# Minibinder variants against YecD

Target, isochorismatase family protein YecD: MKTALLVIDVQMALAHEDATGAVRSCPEAADNIGRLLDEFRTKGDKVIHVHHHGLDPEDPFHVDAPGAAVQPFAAPRGDEAVIIKHVSSAFAGTSLEADLRAENIERVVICGATANHCAESAARSASSLGFEMVYASDAVWAYEAIGPDGVSHSAEQIHSVTLANLHGEFGAVHSTDTILNA

Starting minibinder, 68 residues: SSDEEDEKEKKRLTRKIKAYKQYIELYKAEYEALGGANEEELMAAFQDFKRNTLAYIAKMEARLAALQ

Structure prediction before any mutation:
């Protein structure tokens, strides 16, 4: 089955979030994204990078802001495509679906950030559009969140519930090791 | 309310300048942690990032100076 790796929002704004003390899940995600990149590049399989550009000039993801730059470990290489998005779903308002179908891609492996926002939006959209969706459980990360009732949810809880919500209904949730050994 | 708006803008710019200086150090640390593979390309990417970020900071520093 022809497969693409989608690398979602691995940008410097999130590295800065981490450096300023944001509590996140999955410290191993960067290593695992690197391993997925190495595998797809070695096999000559499709790699597509998705970068978020916020529309508000004050957004750290704004195109003119340093936060919009890709983190070095996930830098695009060669002719790997970069899709720019302005909303949560990588498929909304972009050429991503058309690009995947033009290459006869039937399966997408999703990694990047955040596990419960843009990466999840891409996963749900890909599944709804008929792609076989594989979610790399240890190549995504989440941050803690406070619900509308003021209750705090740990980054690990957010991550775990996200995986539970996606698994089965929207596609397969697998570790990087499982994906690489398939 | 001009003075209030100026003070809010000064605080905003000061915070952003500090944050963007931190970006340069973070990018450097991540780039250096990758090791020797593609070293010339990684160095060039870092120099571009640093140059662009310093230019962005300089615009904010000029704006901040104009408010003082």
């Amino acid at each position: 089955m022809k497969t693409a790796l989608l690398v979602i929002d691995v940008q410097m704004a999130l590295a800065h979030e981490d450096a300023t003390g944001a509590v996140r899940s999955c410290p191993e995600a960067a290593d695992n994204i690197g391993r997925l990149l190495d595998e797809f590049r070695t096999k000559g399989d499709k790699v597509i990078h998705v970068h978020h550009h916020g529309l508000d000039p004050e957004d750290p993801f704004h195109v003119d802001a340093p936060g919009a730059a890709v983190q070095p470990f996930a830098a695009p290489r060669g002719d790997e495509a970069v899709i720019i998005k302005h909303v949560s779903s990588a498929f909304a308002g972009t050429s991503l679906e058309a690009d995947l179908r033009a290459e006869n891609i039937e399966r997408v492996v999703i990694c990047g950030a955040t596990a419960n926002h843009c990466a999840e939006s891409a996963a749900r959209s890909a599944s709804s559009l008929g792609f076989e969706m594989v979610y790399a459980s240890d190549a995504v990360w989440a941050y803690e969140a406070i619900g509308p009732d003021g209750v705090s949810h740990s980054a690990e809880q957010i991550h775990s519930v996200t995986l539970a919500n996606l698994h089965g209904e929207f596609g397969a949730v697998h570790s990087t090791d499982t994906i690489l050994n398939a | 309310s001009s003075d209030e708006e100026d003070e809010k803008e000064k605080k905003r710019l000061t915070r952003k300048i500090k944050a963007y200086k931190q970006y340069i150090e973070l990018y450097k640390a991540e780039y250096e942690a990758l090791g020797g593979a593609n070293e010339e390309e990684l160095m060039a990417a870092f120099q571009d990032f640093k140059r662009n970020t310093l230019a962005y900071i300089a615009k904010m520093e000029a704006r901040l100076a104009a408010l003082q």

The site on YecD combined helical residues, including Met12, His16, Ala19 and Pro66, with loop residues such as Glu58, Asp64, Gln71 and Pro72. The binder met it with two helices. All structures were predicted, and every outcome was computed from them rather than measured. Each candidate was made from, and compared with, the best design at that point, called the parent sequence. Swaps always refer to the binder.

1. Following p.Leu26Ile, the target was predicted to be bound better than by the starting design. In the binder's first helix, Leu26 had rested against target His16 and Ala19. Isoleucine kept both and added Met12 and Ala15, suggesting that branching nearer the backbone suited this helical surface. The candidate became the parent sequence.

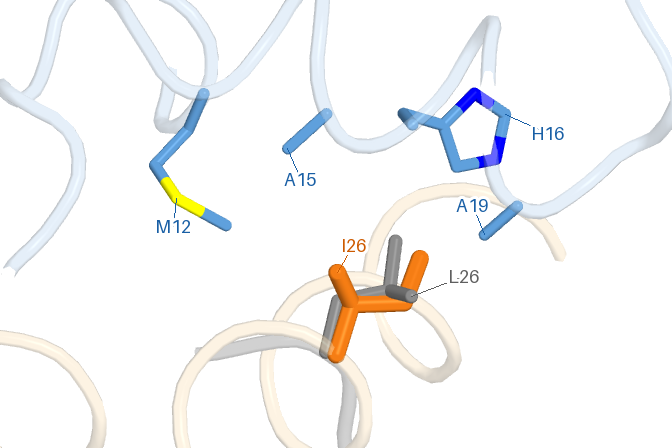
p.Leu26Ile beside target Met12, Ala15, His16 and Ala19, with the old side chain gray, the new one orange and target residues blue. Dashes in these pictures mark polar contacts in a single prediction; the description keeps to bonds found in a majority of the models.

2. In mutant p.Tyr20Leu, predicted binding was greatly diminished. The first-helix tyrosine had lain against target Pro66, whereas leucine met His16 and Thr20 with the binder docked differently. Aromatic rings stack well on proline, so this ring may have helped fix the binder's orientation. The swap was dropped.

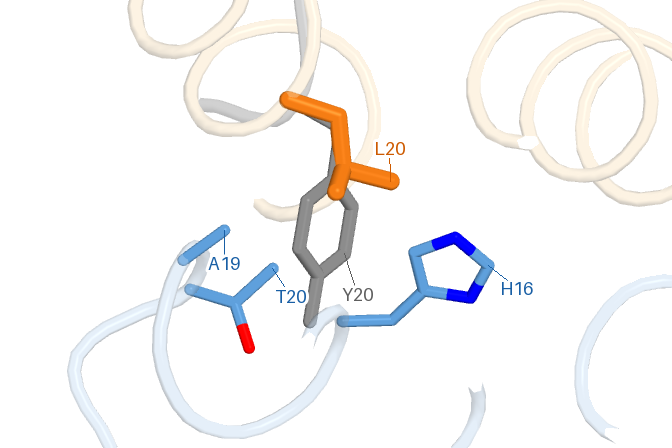
p.Tyr20Leu with target His16, Ala19 and Thr20, the old binder superposed on the new pose.

3. For modelled binding, p.Tyr23Leu with p.Glu30Leu, both in the first helix, was neutral. Leu23 retained target Met12, His16 and Pro66 but lost Ala13 and Gly67, while Leu30 kept Pro72 and gained Met12. Binder Gln22 lost its hydrogen bond to target His16, and binder Ile26 parted from target Met12. Gains may have offset losses, but the swaps were not tested separately. Neither was kept.

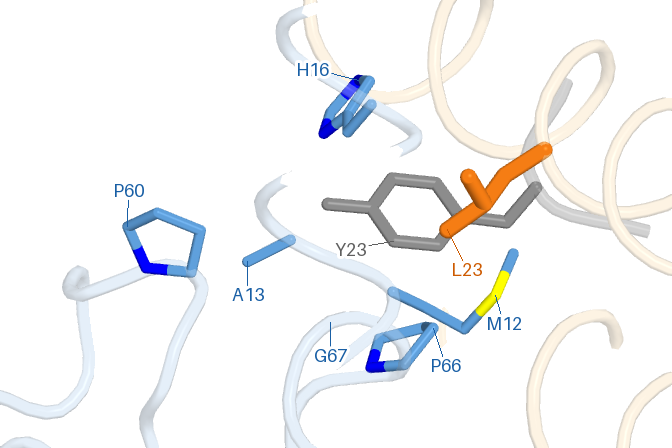
p.Tyr23Leu among target Met12, Ala13, His16, Pro60, Pro66 and Gly67.

4. The p.Ile26Lys variant was expected to bind far worse and was discarded. It could not be placed reliably on the target, so its contacts were unknown. Isoleucine had covered target Met12, Ala15, His16 and Ala19, a largely nonpolar patch where burying a charge was probably costly.

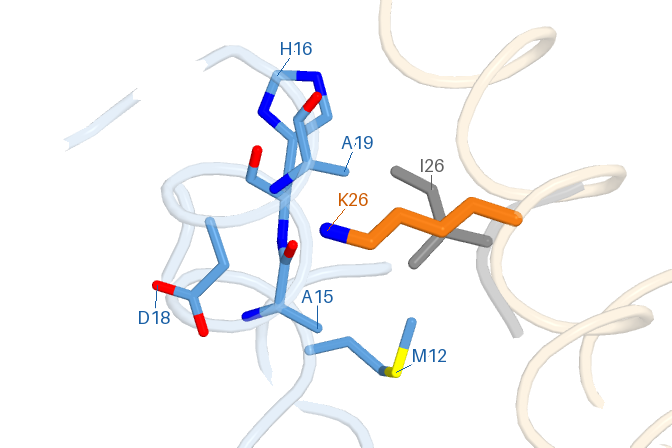
p.Ile26Lys overlaid on the earlier pose, with target Met12, Ala15, His16, Asp18 and Ala19.

5. The swap p.Arg12Asn rendered the binder neither more nor less potent in prediction. In the parent sequence, this first-helix arginine formed a salt bridge with target Glu58. Asparagine made a hydrogen bond there instead, so the charge appeared dispensable. Arginine stayed.

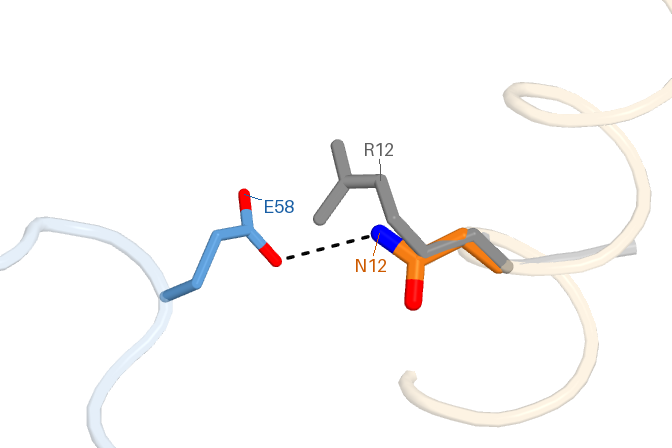
p.Arg12Asn beside target Glu58.

6. Following p.Tyr31Arg, the target was predicted to be bound about as well as by the parent sequence, which was retained. Both side chains reached from the first helix to target Pro72, arginine's hydrocarbon stem perhaps standing in for the ring.

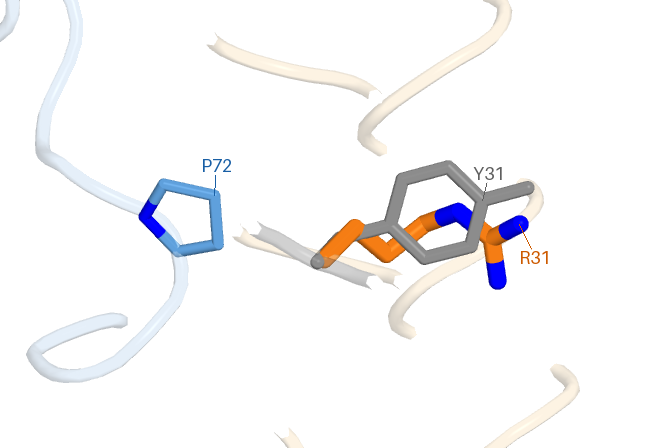
p.Tyr31Arg beside target Pro72.

7. In mutant p.Tyr23Ser, computed binding was diminished. Tyrosine had spanned target Met12, Ala13, His16, Pro66 and Gly67, but serine offered only a hydrogen bond to His16. The binder shifted, bringing its Ala19 onto target Ala19 and its Tyr20 onto target His16. Binder Arg12 and Lys16 lost their salt bridges to target Glu58, and binder Gln22 its bond to target His16. Serine was probably too small to fill the space, and was not kept.

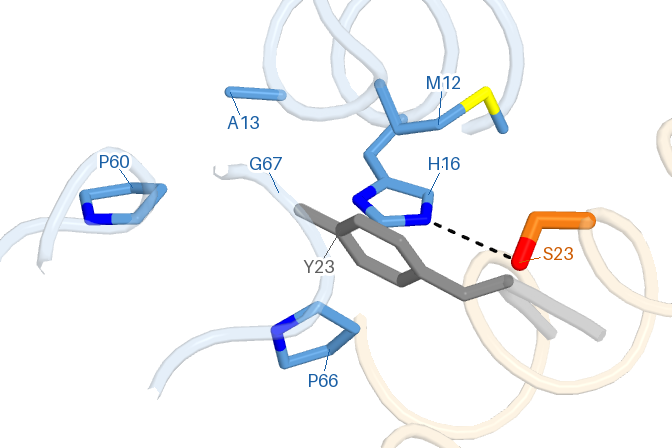
p.Tyr23Ser among target Met12, Ala13, His16, Pro60, Pro66 and Gly67.

8. For predicted binding, p.Arg12Lys was neutral. Lysine conserved the positive charge and the salt bridge to target Glu58. The parent sequence stood.

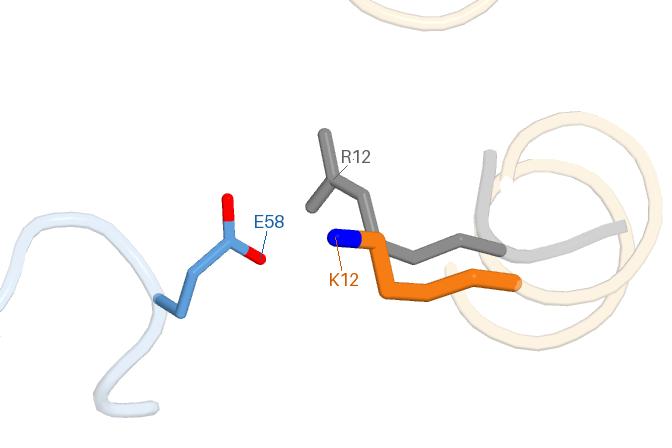
p.Arg12Lys beside target Glu58.

9. The variant pairing p.Glu30Gln with p.Tyr31Val bound better in the model and became the parent sequence. Both positions stayed against target Pro72, and Gln30 added a hydrogen bond to target Gln71. An amide can both donate and accept hydrogen bonds, and valine offers a compact nonpolar surface, so either swap or both could have helped.

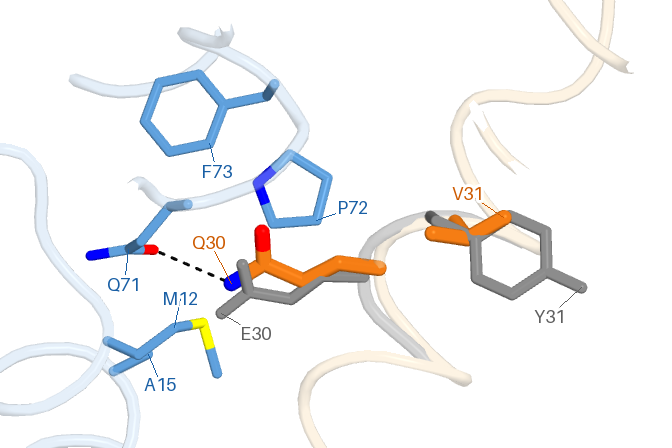
p.Glu30Gln and p.Tyr31Val with target Met12, Ala15, Gln71, Pro72 and Phe73.

10. The reversal p.Ile26Leu left predicted potency about the same. Leucine held target His16 and Ala19 but gave up Met12. The contacts did not explain why isoleucine's earlier advantage failed to show in this background. Isoleucine stayed.

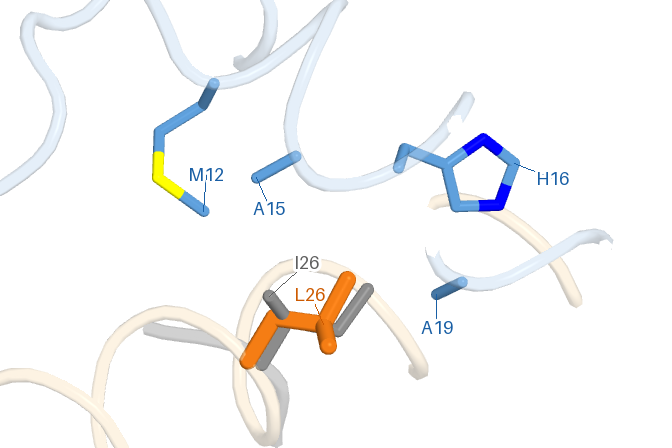
p.Ile26Leu beside target Met12, Ala15, His16 and Ala19.

11. Following p.Asn38Glu, the target was expected to be bound about as well as before. Asn38, in the loop between the binder's helices, had only grazed target Arg77. Glutamate formed a salt bridge with it, but such pairs often gain little where water competes for the charges. The swap was not adopted.

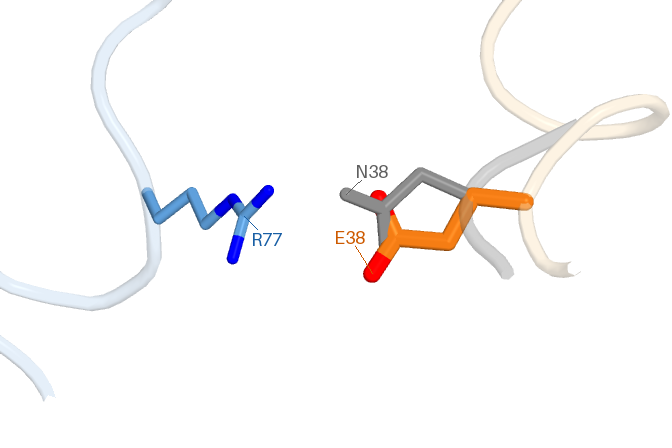
p.Asn38Glu near target Arg77.

12. In mutant p.Asn38Leu, modelled binding was preserved. Leucine, like asparagine, scarcely reached target Arg77, although binder Leu42 gained contact with target Pro72. The loop position seemed tolerant, and the parent sequence remained.

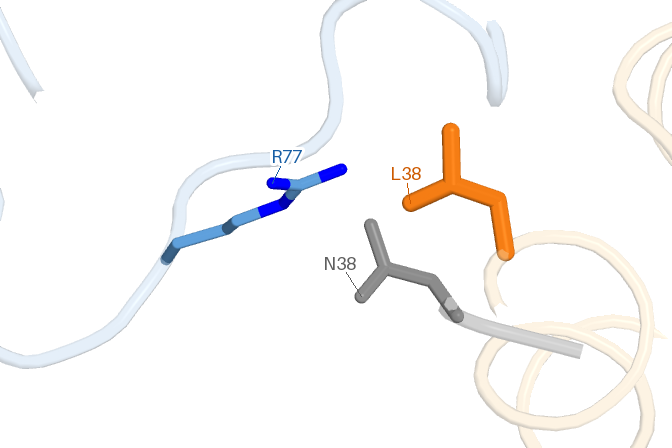
p.Asn38Leu near target Arg77.

13. For computed binding, p.Arg12Tyr was neutral and was not carried forward. Tyrosine leaned on target Glu58, and the salt bridges from binder positions 12 and 16 both disappeared. This suggested that neither was essential.

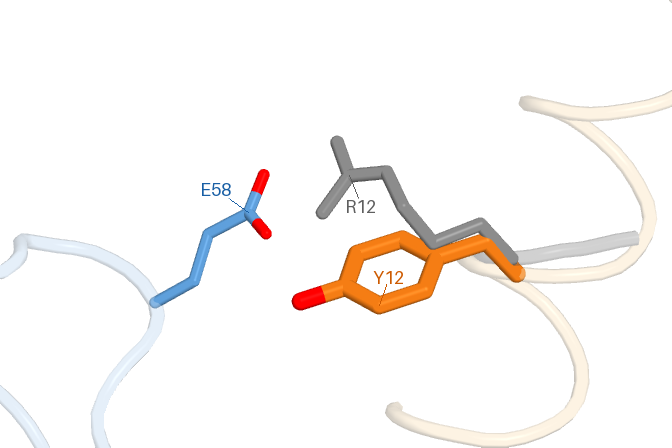
p.Arg12Tyr beside target Glu58.

14. As for the p.Arg12Met variant, it was predicted to bind about the same. Methionine gave up the bridge to target Glu58 and found no stable partner, further evidence that this position contributed little. Arginine again stayed.

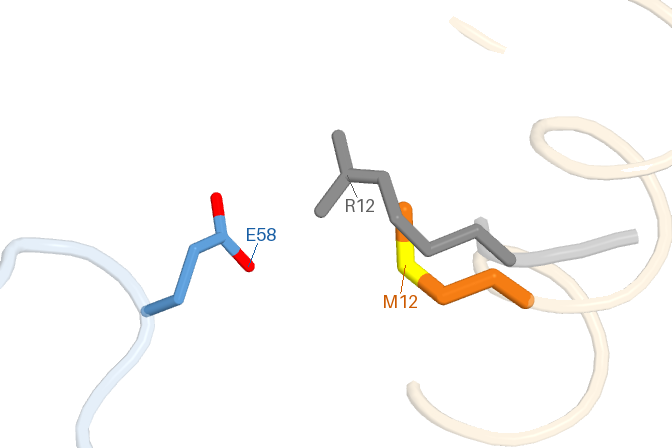
p.Arg12Met with target Glu58.

15. The swap p.Tyr56Lys rendered the binder more potent in prediction and entered the parent sequence. The second-helix tyrosine had lain across target Asp64, Ala65 and Pro66. Lysine instead hydrogen-bonded to the backbone of Asp64, while binder Phe49 lost touch with target Met12. A flexible, positive donor may have suited this acidic loop better than a bulky ring.

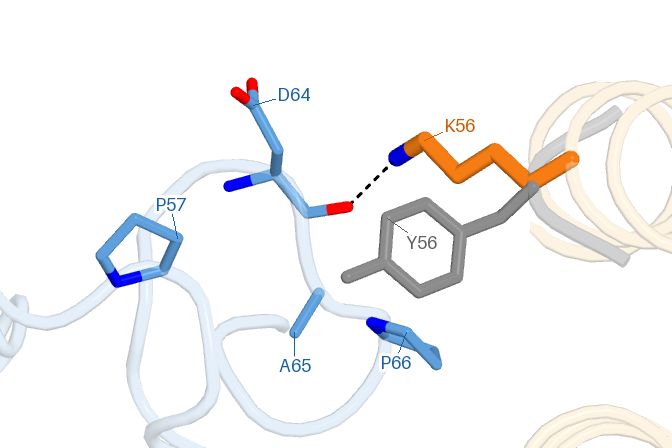
p.Tyr56Lys with target Pro57, Asp64, Ala65 and Pro66.

16. Following p.Gln30Met, the target was modelled as bound about as well as by the parent sequence. Methionine lost the hydrogen bond to target Gln71 but lay against Met12, Ala15, Gln71 and Pro72. Broader packing plausibly compensated for the polar bond. Glutamine was retained.

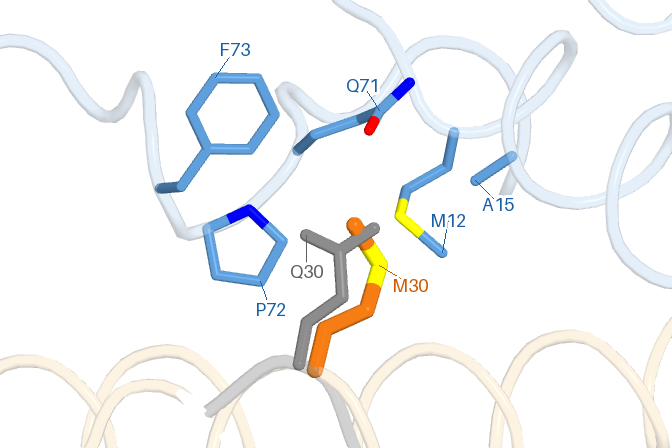
p.Gln30Met with target Met12, Ala15, Gln71, Pro72 and Phe73.

17. In mutant p.Tyr23Asn, predicted binding was sharply diminished. Asparagine touched target Met12 and Pro66 and hydrogen-bonded to His16 and the Pro66 backbone, but lost Ala13 and Gly67. Binder Lys16 gained a bond to the backbone of target Asp64, and binder Ala19 met target Pro66. Both salt bridges to target Glu58 vanished, as did the bond from binder Gln22 to target His16. New polar bonds apparently could not replace a large hydrophobic surface, and the swap was dropped.

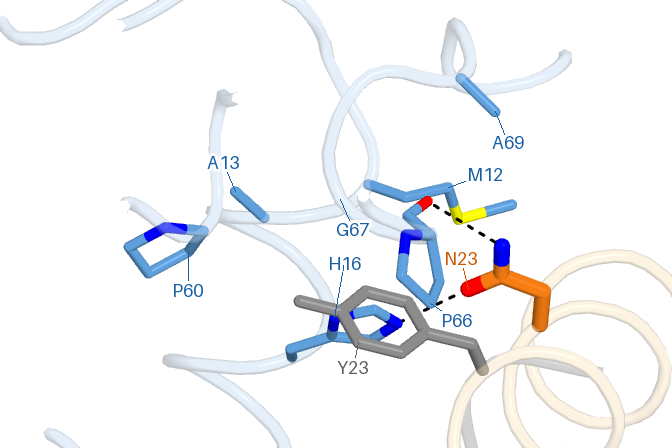
p.Tyr23Asn among target Met12, Ala13, His16, Pro60, Pro66, Gly67 and Ala69.

18. For expected binding, p.Asn38Asp with p.Leu42Tyr was neutral. Asp38 turned a glancing contact with target Arg77 into a salt bridge. In the second helix, Tyr42 exchanged leucine's packing against target Pro72 for a hydrogen bond to Arg77. Engaging that arginine again brought no evident net gain, and neither swap was kept.

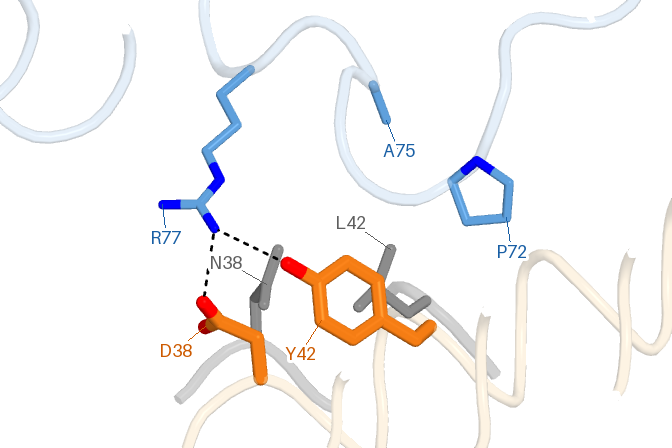
p.Leu42Tyr and p.Asn38Asp with target Pro72, Ala75 and Arg77.

The best design overall was candidate 15, which carried p.Leu26Ile, p.Glu30Gln, p.Tyr31Val and p.Tyr56Lys. It was predicted to bind far better than the start, through a confidently modelled interface.

Final sequence: SSDEEDEKEKKRLTRKIKAYKQYIEIYKAQVEALGGANEEELMAAFQDFKRNTLAKIAKMEARLAALQ

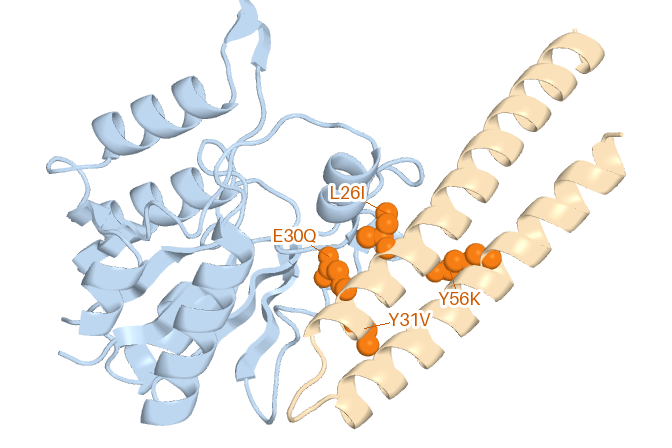
The final complex, with the target pale blue, the binder pale orange and side chains that differ from the start as orange spheres.

The predictions favored a hydrophobic center on the binder: Tyr20 against target Pro66, Tyr23 across target Met12, His16 and Pro66, and isoleucine or leucine at 26 against target His16 and Ala19. Leucine at 23 was tolerated in its one test, alongside Leu30. Binder Tyr27, Leu34, Phe49 and Thr53 extended the packing around the target's prolines but were never varied.

Around that center, the predictions favored binder Gln30 and Val31 together at target Gln71 and Pro72, with methionine an equal alternative at 30, and binder Lys56 at the backbone of target Asp64. Binder positions 12 and 38 accepted varied chemistry, and their salt bridges brought no clear advantage. The changes to avoid, by these predictions, were leucine in place of the ring at 20, a small polar residue at 23, and the positive charge of lysine at 26.